Side-chain changes in a minibinder against CutA

The target is the divalent-cation tolerance protein CutA from Gammaproteobacteria.

Target sequence: MSNHIILFCTCPDQNTASSIAHTLIGENFAACVNILPGLTSVYRWQDRIETAQEYLLLVKTRRDIYPQVERCIQEAHPYELPEIVAVSVEHALPEYLKWIDSCLSK

Starting binder sequence: GPPPVPEAKRQLRRRGERLARALRELAEVYSSPEEYRRVGVRVAKRAIRAFMFRYGRSEELREFIRKIFEELAEEVERLVEAIRRR

A model of the two together, with the target as the first chain:
Amino acid sequence: MSNHIILFCTCPDQNTASSIAHTLIGENFAACVNILPGLTSVYRWQDRIETAQEYLLLVKTRRDIYPQVERCIQEAHPYELPEIVAVSVEHALPEYLKWIDSCLSK
Amino acid sequence: GPPPVPEAKRQLRRRGERLARALRELAEVYSSPEEYRRVGVRVAKRAIRAFMFRYGRSEELREFIRKIFEELAEEVERLVEAIRRR
């Protein structure tokens, strides 16, 4: 089982996404953060179904750094319950994983 | 176990105050009041949904959460007007 993870986080606007991404990189909590525009979120609010245009972060990091990433996102994210979900990297180019490790705090 | 009602209300109040601060900070980067309103209202709705999930076990707590939502919505409208005056 790889120690590397890709973490998904949905942001309400570009400024939030950019702020979180730059903080994660600047603190060496992530090797790379992709910011994907064009996300349409569909959800229920009371008795209605609503839609919103949002941004998706893809955070490349490691399992042992996840708590720091989670905290950083929670402190910067305006949602009370932000979407933070991570998946383990099952396969990856080995030199790419080595590069990720070289970017991280530990 | 879940916190007693008085402590739950204190936790909710503290979280609501933190959220109001976040909404004020978010407003600083907007020049369009209508764009800000859309995001600010969404932030408030997501907070109340989370509060209902975490704390909404009784009608008393649900009513307290609705009061917090009204306060946050009023804050968003004040910030919309502040942006409009810039």

All structures here are computer models, and the effects on binding are predicted from them rather than measured.

Trial 1 makes the change R46M, and predicted affinity falls below that of the reference, meaning the best design so far (here the starting binder). Arg46, in the binder's second helix, forms a salt bridge with target Glu54 and rests against target Tyr79. Methionine offers a long, flexible chain but no charge, and the variant has no reliable modelled position on the target. Losing the ion pair is a likely cause, and Arg46 stays.

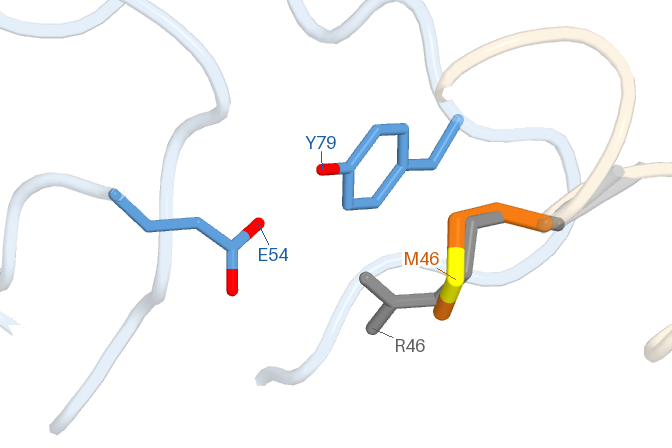
R46M beside target Glu54 and Tyr79, with the old side chain in gray, the new one in orange and the target's residues in blue. The close-ups each come from a single predicted structure, whose polar contacts are dashed; a bond that most other predictions lack is treated as absent in the text.

Trial 2 puts A47H into the binder, and predicted binding goes down. Ala47, also in the binder's second helix, only grazes target Glu80, and with histidine there the placement of the binder becomes uncertain. A rigid, polar ring may fit this space poorly, so the change is dropped.

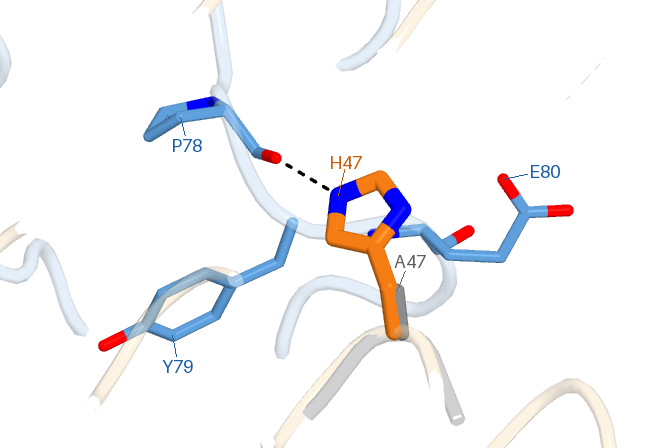
A47H with target Pro78, Tyr79 and Glu80.

In trial 3, the R15N variant's modelled grip on the target is looser than the reference's. Arg15 reaches from the binder's first helix to form a salt bridge with target Glu80. Asparagine is neutral and much shorter, which probably explains why the variant finds no clear binding arrangement. Arg15 is retained.

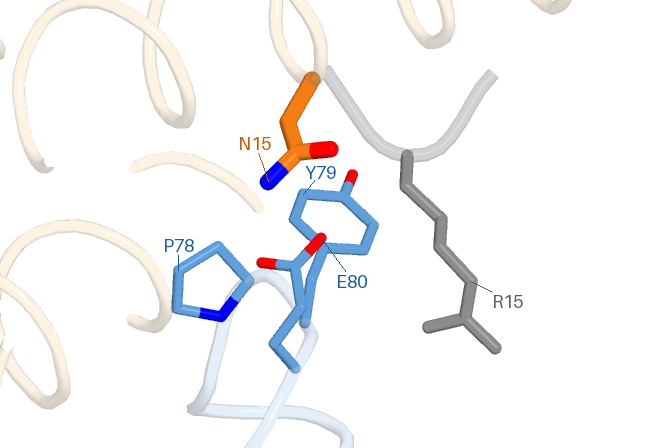
R15N with target Pro78, Tyr79 and Glu80.

With R42L in trial 4, the binder is predicted to hold the target more tightly. Arg42, in its second helix, lies against target Ala52 and Tyr79 and hydrogen bonds to Tyr79 and the backbone of target Pro12. Leucine gives up those bonds but packs against all three residues. Elsewhere, binder Arg38 gains a hydrogen bond to the backbone of target Gln53 and binder Val39 meets target Asp13, while binder Val29 leaves target Asn15. Proline, alanine and a tyrosine ring make a largely nonpolar surface, which plausibly suits leucine better than a charged group that is costly to remove from water. This variant becomes the reference.

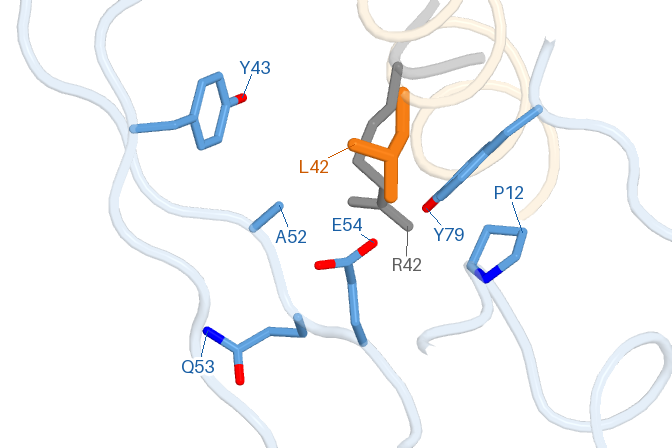
R42L among target Pro12, Tyr43, Ala52, Gln53, Glu54 and Tyr79.

As a result of F51K in trial 5, predicted affinity is lost. Phe51, in the binder's second helix, leans on target Glu80, whereas the lysine variant cannot be placed with confidence. Lysine might seem a natural partner for glutamate, but glutamate also has a short hydrocarbon stem, which a broad nonpolar ring may cover better. Phe51 stays.

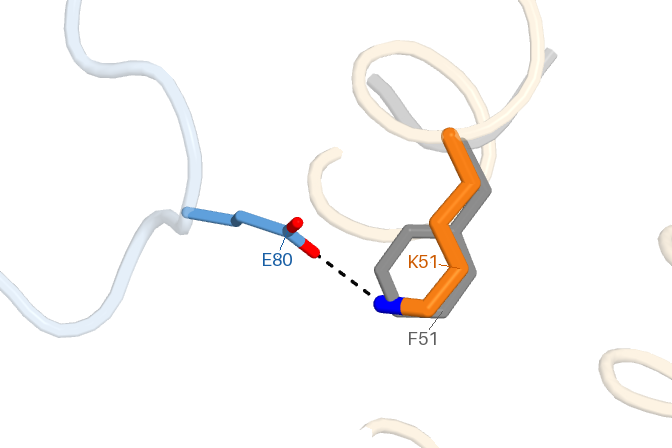
F51K beside target Glu80.

According to the prediction for trial 6, the R49N variant binds better than the reference. Arg49, in the binder's second helix, makes only glancing contact with target Tyr43, while asparagine hydrogen bonds to the backbone of target Arg44. Binder Val29, Tyr30 and Leu42 also gain packing against target Asn15, Asp13 and Tyr43, respectively. The short amide seems well matched to the nearby main chain and may let the surfaces settle together. R49N is carried forward with R42L.

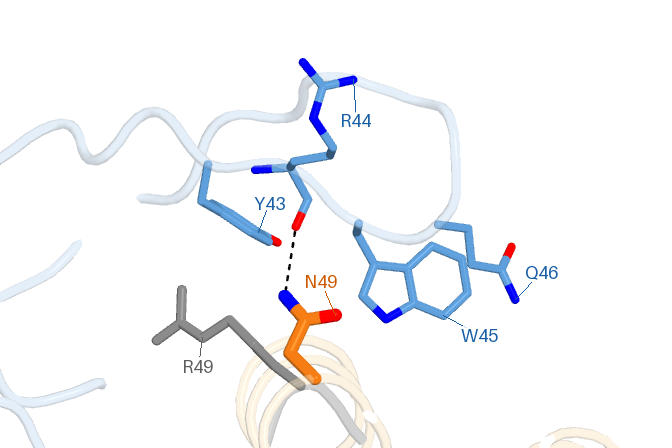
R49N with target Tyr43, Arg44, Trp45 and Gln46.

Trial 7 tests K45W, and computed affinity is sharply down. Lys45, in the binder's second helix, does two jobs, lying against target Trp45 and forming a salt bridge with target Glu50. The tryptophan variant yields no dependable model of the complex. Its ring cannot replace the charge and may be too bulky for the space, so the reference stands.

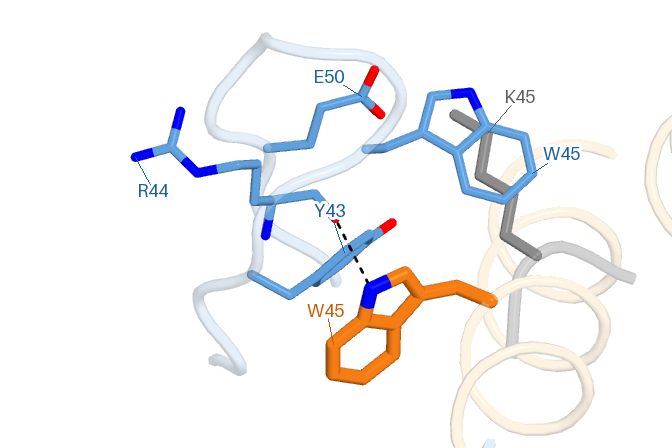
K45W with target Tyr43, Arg44, Trp45 and Glu50.

When K9E and R54N are made together in trial 8, predicted binding goes down. Position 9, in the binder's first helix, has no persistent target contact as either lysine or glutamate. Binder Arg54, in the second helix, engages target Glu80 through packing, a salt bridge and a hydrogen bond to its backbone, and asparagine keeps none of these. The bond from binder Arg38 to target Gln53 also disappears. R54N is the likelier cause, although the trial cannot separate the changes, and neither is kept.

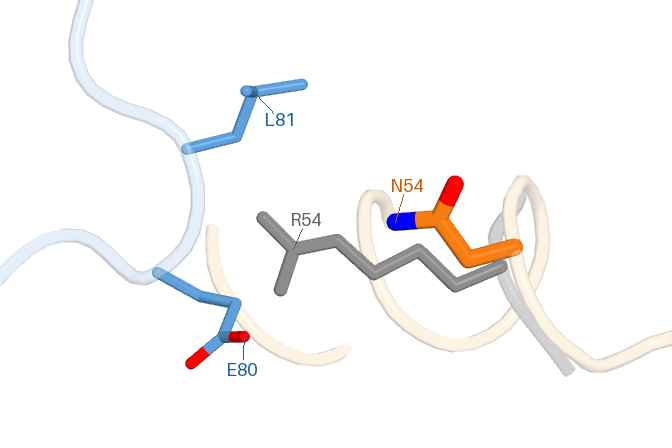
R54N beside target Glu80 and Leu81.

In trial 9, the F51H variant's predicted grip is far looser than the reference's. The contact between binder Phe51 and target Glu80 gives way to a complex with no well-defined geometry. Histidine is aromatic but smaller and more polar, suggesting that a ring alone is insufficient here. The change is set aside.

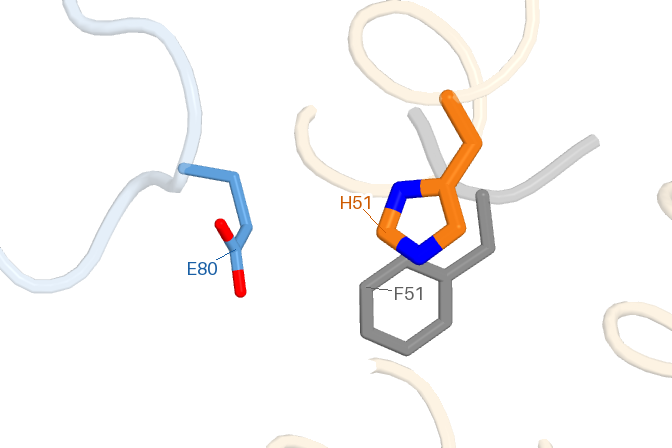
F51H beside target Glu80.

With L42D and R54P in trial 10, the binder is expected to bind much less tightly. In the reference, binder Leu42 touches target Pro12, Tyr43, Ala52 and Glu54, and binder Arg54 holds target Glu80; the variant has no trustworthy placement. Aspartate would bring a negative charge near target Glu54, while proline removes a salt bridge and may distort the second helix. Either could be responsible, and both are discarded.

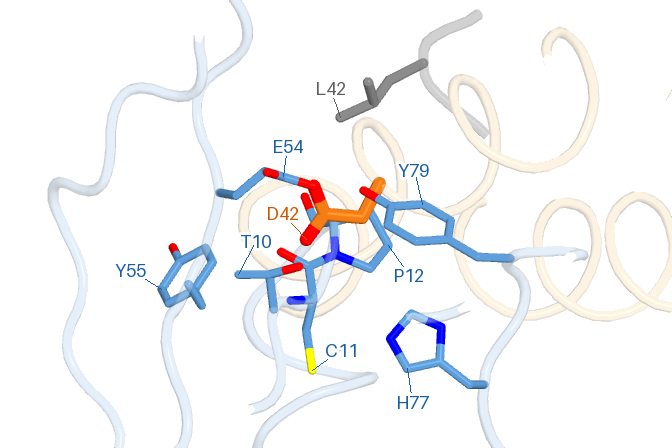
L42D laid onto the earlier design's pose, near target Pro12, Glu54, His77 and Tyr79.

Trial 11 makes Y30F, which results in a predicted loss of affinity. Tyr30, in a binder loop, both touches and hydrogen bonds to target Asp13. Phenylalanine keeps the packing but lacks the hydroxyl for the bond. Further away, binder Asn49 gains contact with target Trp45, and binder Arg54 loses its packing and backbone hydrogen bond with target Glu80. The hydroxyl appears useful, though these distant shifts may contribute, and Tyr30 remains.

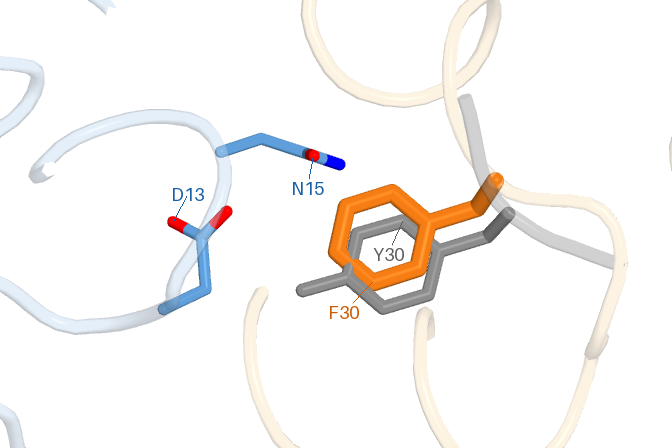
Y30F with target Asp13 and Asn15.

The prediction for trial 12 is that the K45L variant binds far worse than the reference. Leucine could in principle cover target Trp45 as binder Lys45 does, but it cannot pair with target Glu50, and no convincing complex emerges. Two hydrophobic replacements of different size have now fared badly, which points to the charge as important. Lys45 is kept.

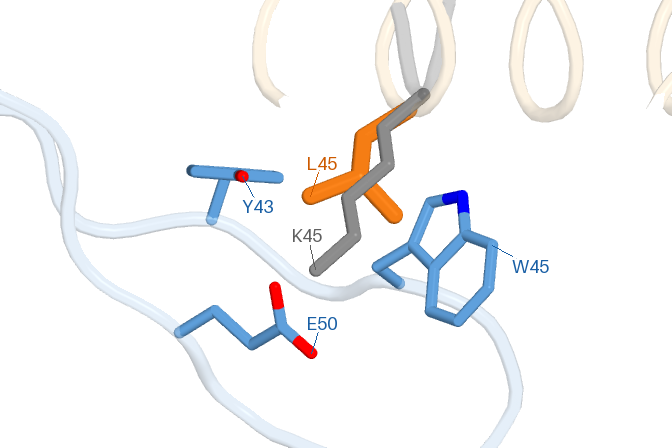
K45L laid onto the earlier design's pose, with target Tyr43, Trp45 and Glu50.

Trial 13 tests L19R, and computed affinity is sharply up. Leu19, in the binder's first helix, scarcely reaches target Pro78. Arginine hydrogen bonds to the backbone of target Pro78 and Tyr79, packs against target Tyr79 and Glu80, and forms a salt bridge with Glu80. Binder Ala22 also comes to rest on target Pro78. In exchange, binder Tyr30 loses its packing on target Asp13, and binder Arg38 and Arg54 lose hydrogen bonds to the target backbone. Arginine's reach, charge and several hydrogen bond donors seem to suit a loop offering both carbonyl oxygens and an acidic side chain. This variant is the new reference.

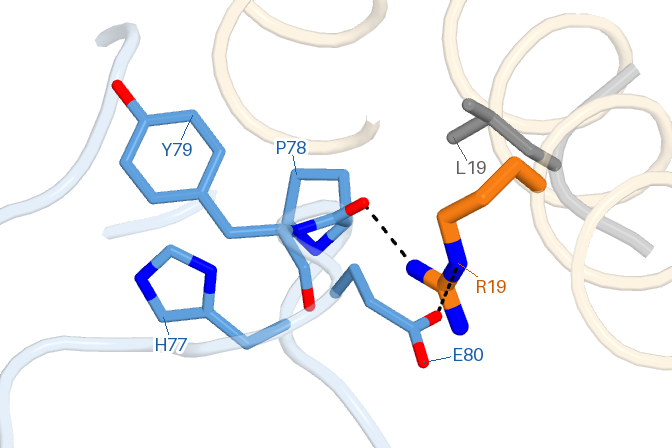
L19R with target His77, Pro78, Tyr79 and Glu80.

When V29H and A47I are made together in trial 14, predicted binding goes up. His29, in the binder's first helix, touches target Asn15 as valine does, while binder Ile47 packs against target Glu80, which alanine hardly reaches. Binder Arg19 gains a hydrogen bond to the backbone of target His77, and binder Ile48 and Asn49 gain packing on target Trp45. Binder Arg19 and Leu42 no longer pack on target Tyr79, and the backbone of binder Lys45 loses a hydrogen bond to target Trp45. Nonpolar isoleucine may fill a space that histidine suits poorly in trial 2, but the gain belongs to the pair, and both changes enter the reference.

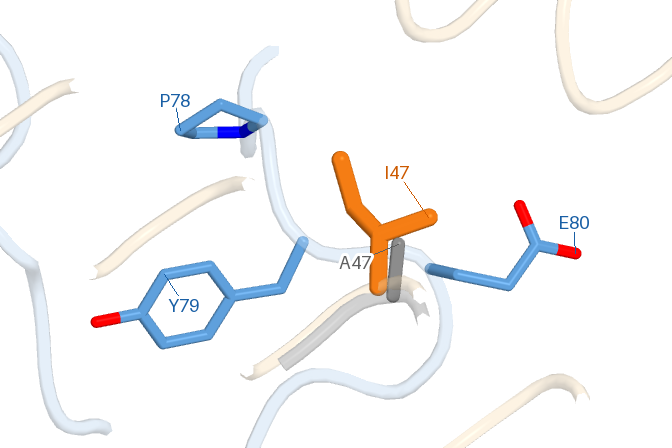
A47I with target Pro78, Tyr79 and Glu80.

In trial 15, the H29N variant's modelled grip is about the same as the reference's. Asparagine rests against target Asn15 just as binder His29 does, so this contact does not seem to need a ring. The reference keeps histidine.

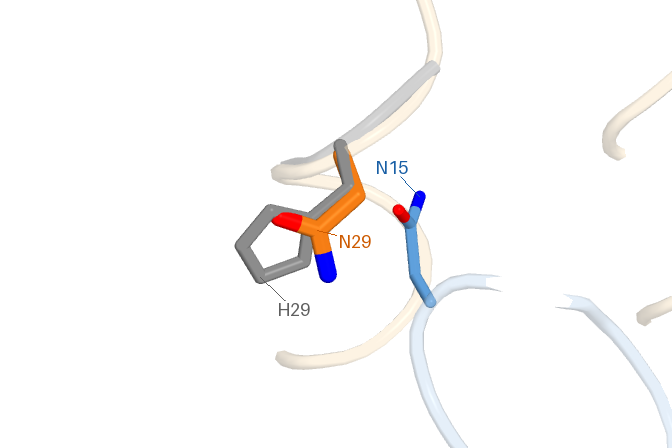
H29N beside target Asn15.

With H29S in trial 16, the binder is predicted to bind about as tightly as before. Serine preserves the contact with target Asn15 and adds a hydrogen bond to it. Such a bond may bring little net benefit when it merely replaces bonds to water. Binder His29 again stays.

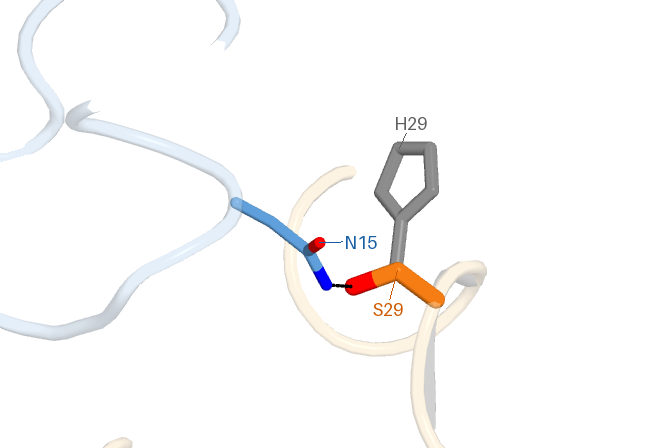
H29S beside target Asn15.

As a result of R46Y in trial 17, much predicted affinity is lost. Tyrosine keeps binder Arg46's contact with target Tyr79, but loses the packing on target Tyr43 and the salt bridge to target Glu54. Binder Arg19 and Arg54 also lose hydrogen bonds to the backbone of target Pro78 and Glu80, respectively, and binder Val39 leaves target Pro12. Together with R46M, this suggests that packing cannot substitute for the positive charge. The change is dropped.

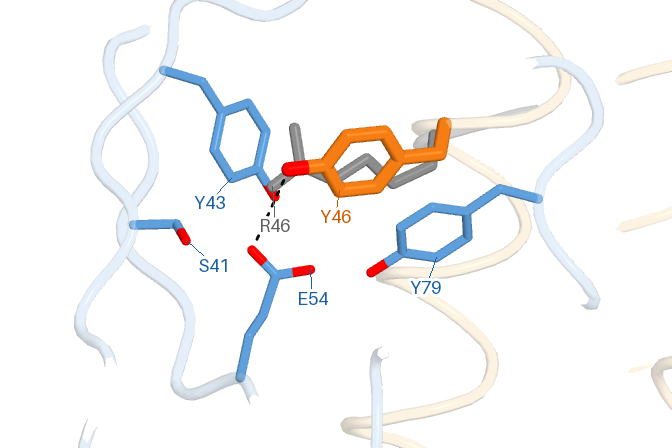
R46Y with target Ser41, Tyr43, Glu54 and Tyr79.

According to the prediction for trial 18, the F51R variant binds far worse than the reference. Binder Phe51 still lies against target Glu80 in the reference, whereas arginine leaves the binding geometry unresolved. Lysine, histidine and arginine are all more polar than phenylalanine, so its nonpolar face is probably what matters. Phe51 is retained.

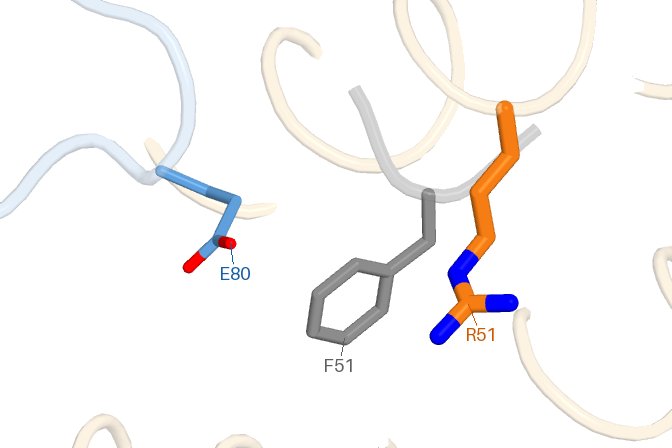
F51R laid onto the earlier design's pose, beside target Glu80.

Trial 19 combines R19M and H29N, and computed affinity is sharply down. Binder Met19 only packs against target Glu80, giving up arginine's salt bridge to it, the packing on target Pro78 and the hydrogen bonds to the backbone of target His77, Pro78 and Tyr79. Binder Asn29 still touches target Asn15 and bonds to it through its own backbone. Because H29N alone makes little difference in trial 15, the loss most likely comes from R19M. Neither change is kept.

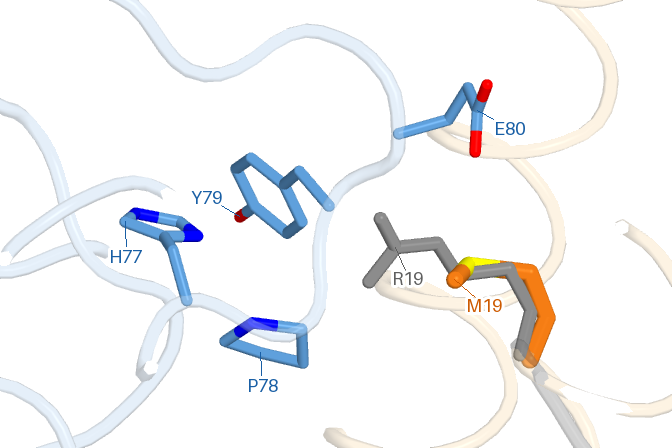
R19M with target His77, Pro78, Tyr79 and Glu80.

The best design is therefore the one from trial 14, carrying L19R, V29H, R42L, A47I and R49N. Its interface is modelled with confidence, and it is predicted to bind far better than the starting binder.

Final binder sequence: GPPPVPEAKRQLRRRGERRARALRELAEHYSSPEEYRRVGVLVAKRIINAFMFRYGRSEELREFIRKIFEELAEEVERLVEAIRRR

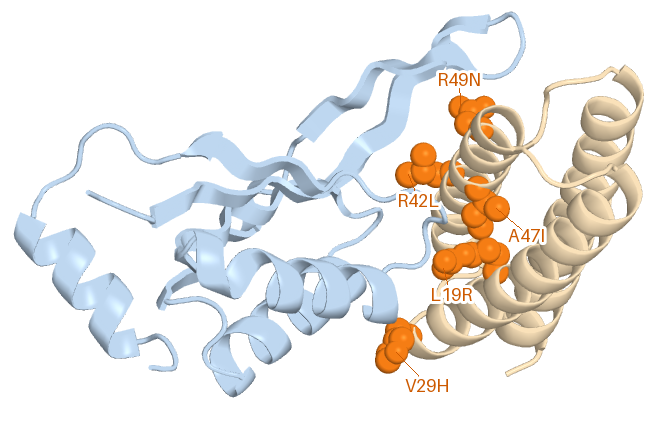
The whole final complex, with the target in pale blue, the binder in pale orange and the side chains that differ from the start as orange spheres.

The predictions favor a binder that surrounds the target loop from His77 to Leu81. Binder Arg19 bonds to its backbone and joins Arg15 and Arg54 in pairing with target Glu80, while binder Phe51 and Ile47 provide nonpolar packing, although Arg54 and Ile47 are tested only in paired changes. Along the target's strands, they favor long, positive side chains, with binder Lys45 facing target Glu50 and binder Arg46 facing target Glu54. They also favor leucine at binder position 42 against target Pro12 and Ala52, asparagine at 49 for the backbone of target Arg44, and tyrosine at 30 for target Asp13. Binder position 29 accepts histidine, asparagine or serine about equally. On the binder, the predictions argue against removing the charges at 15, 19, 45 and 46, losing the hydroxyl at 30, placing histidine at 47, or putting a polar or charged residue at 51, even though it faces an acidic side chain.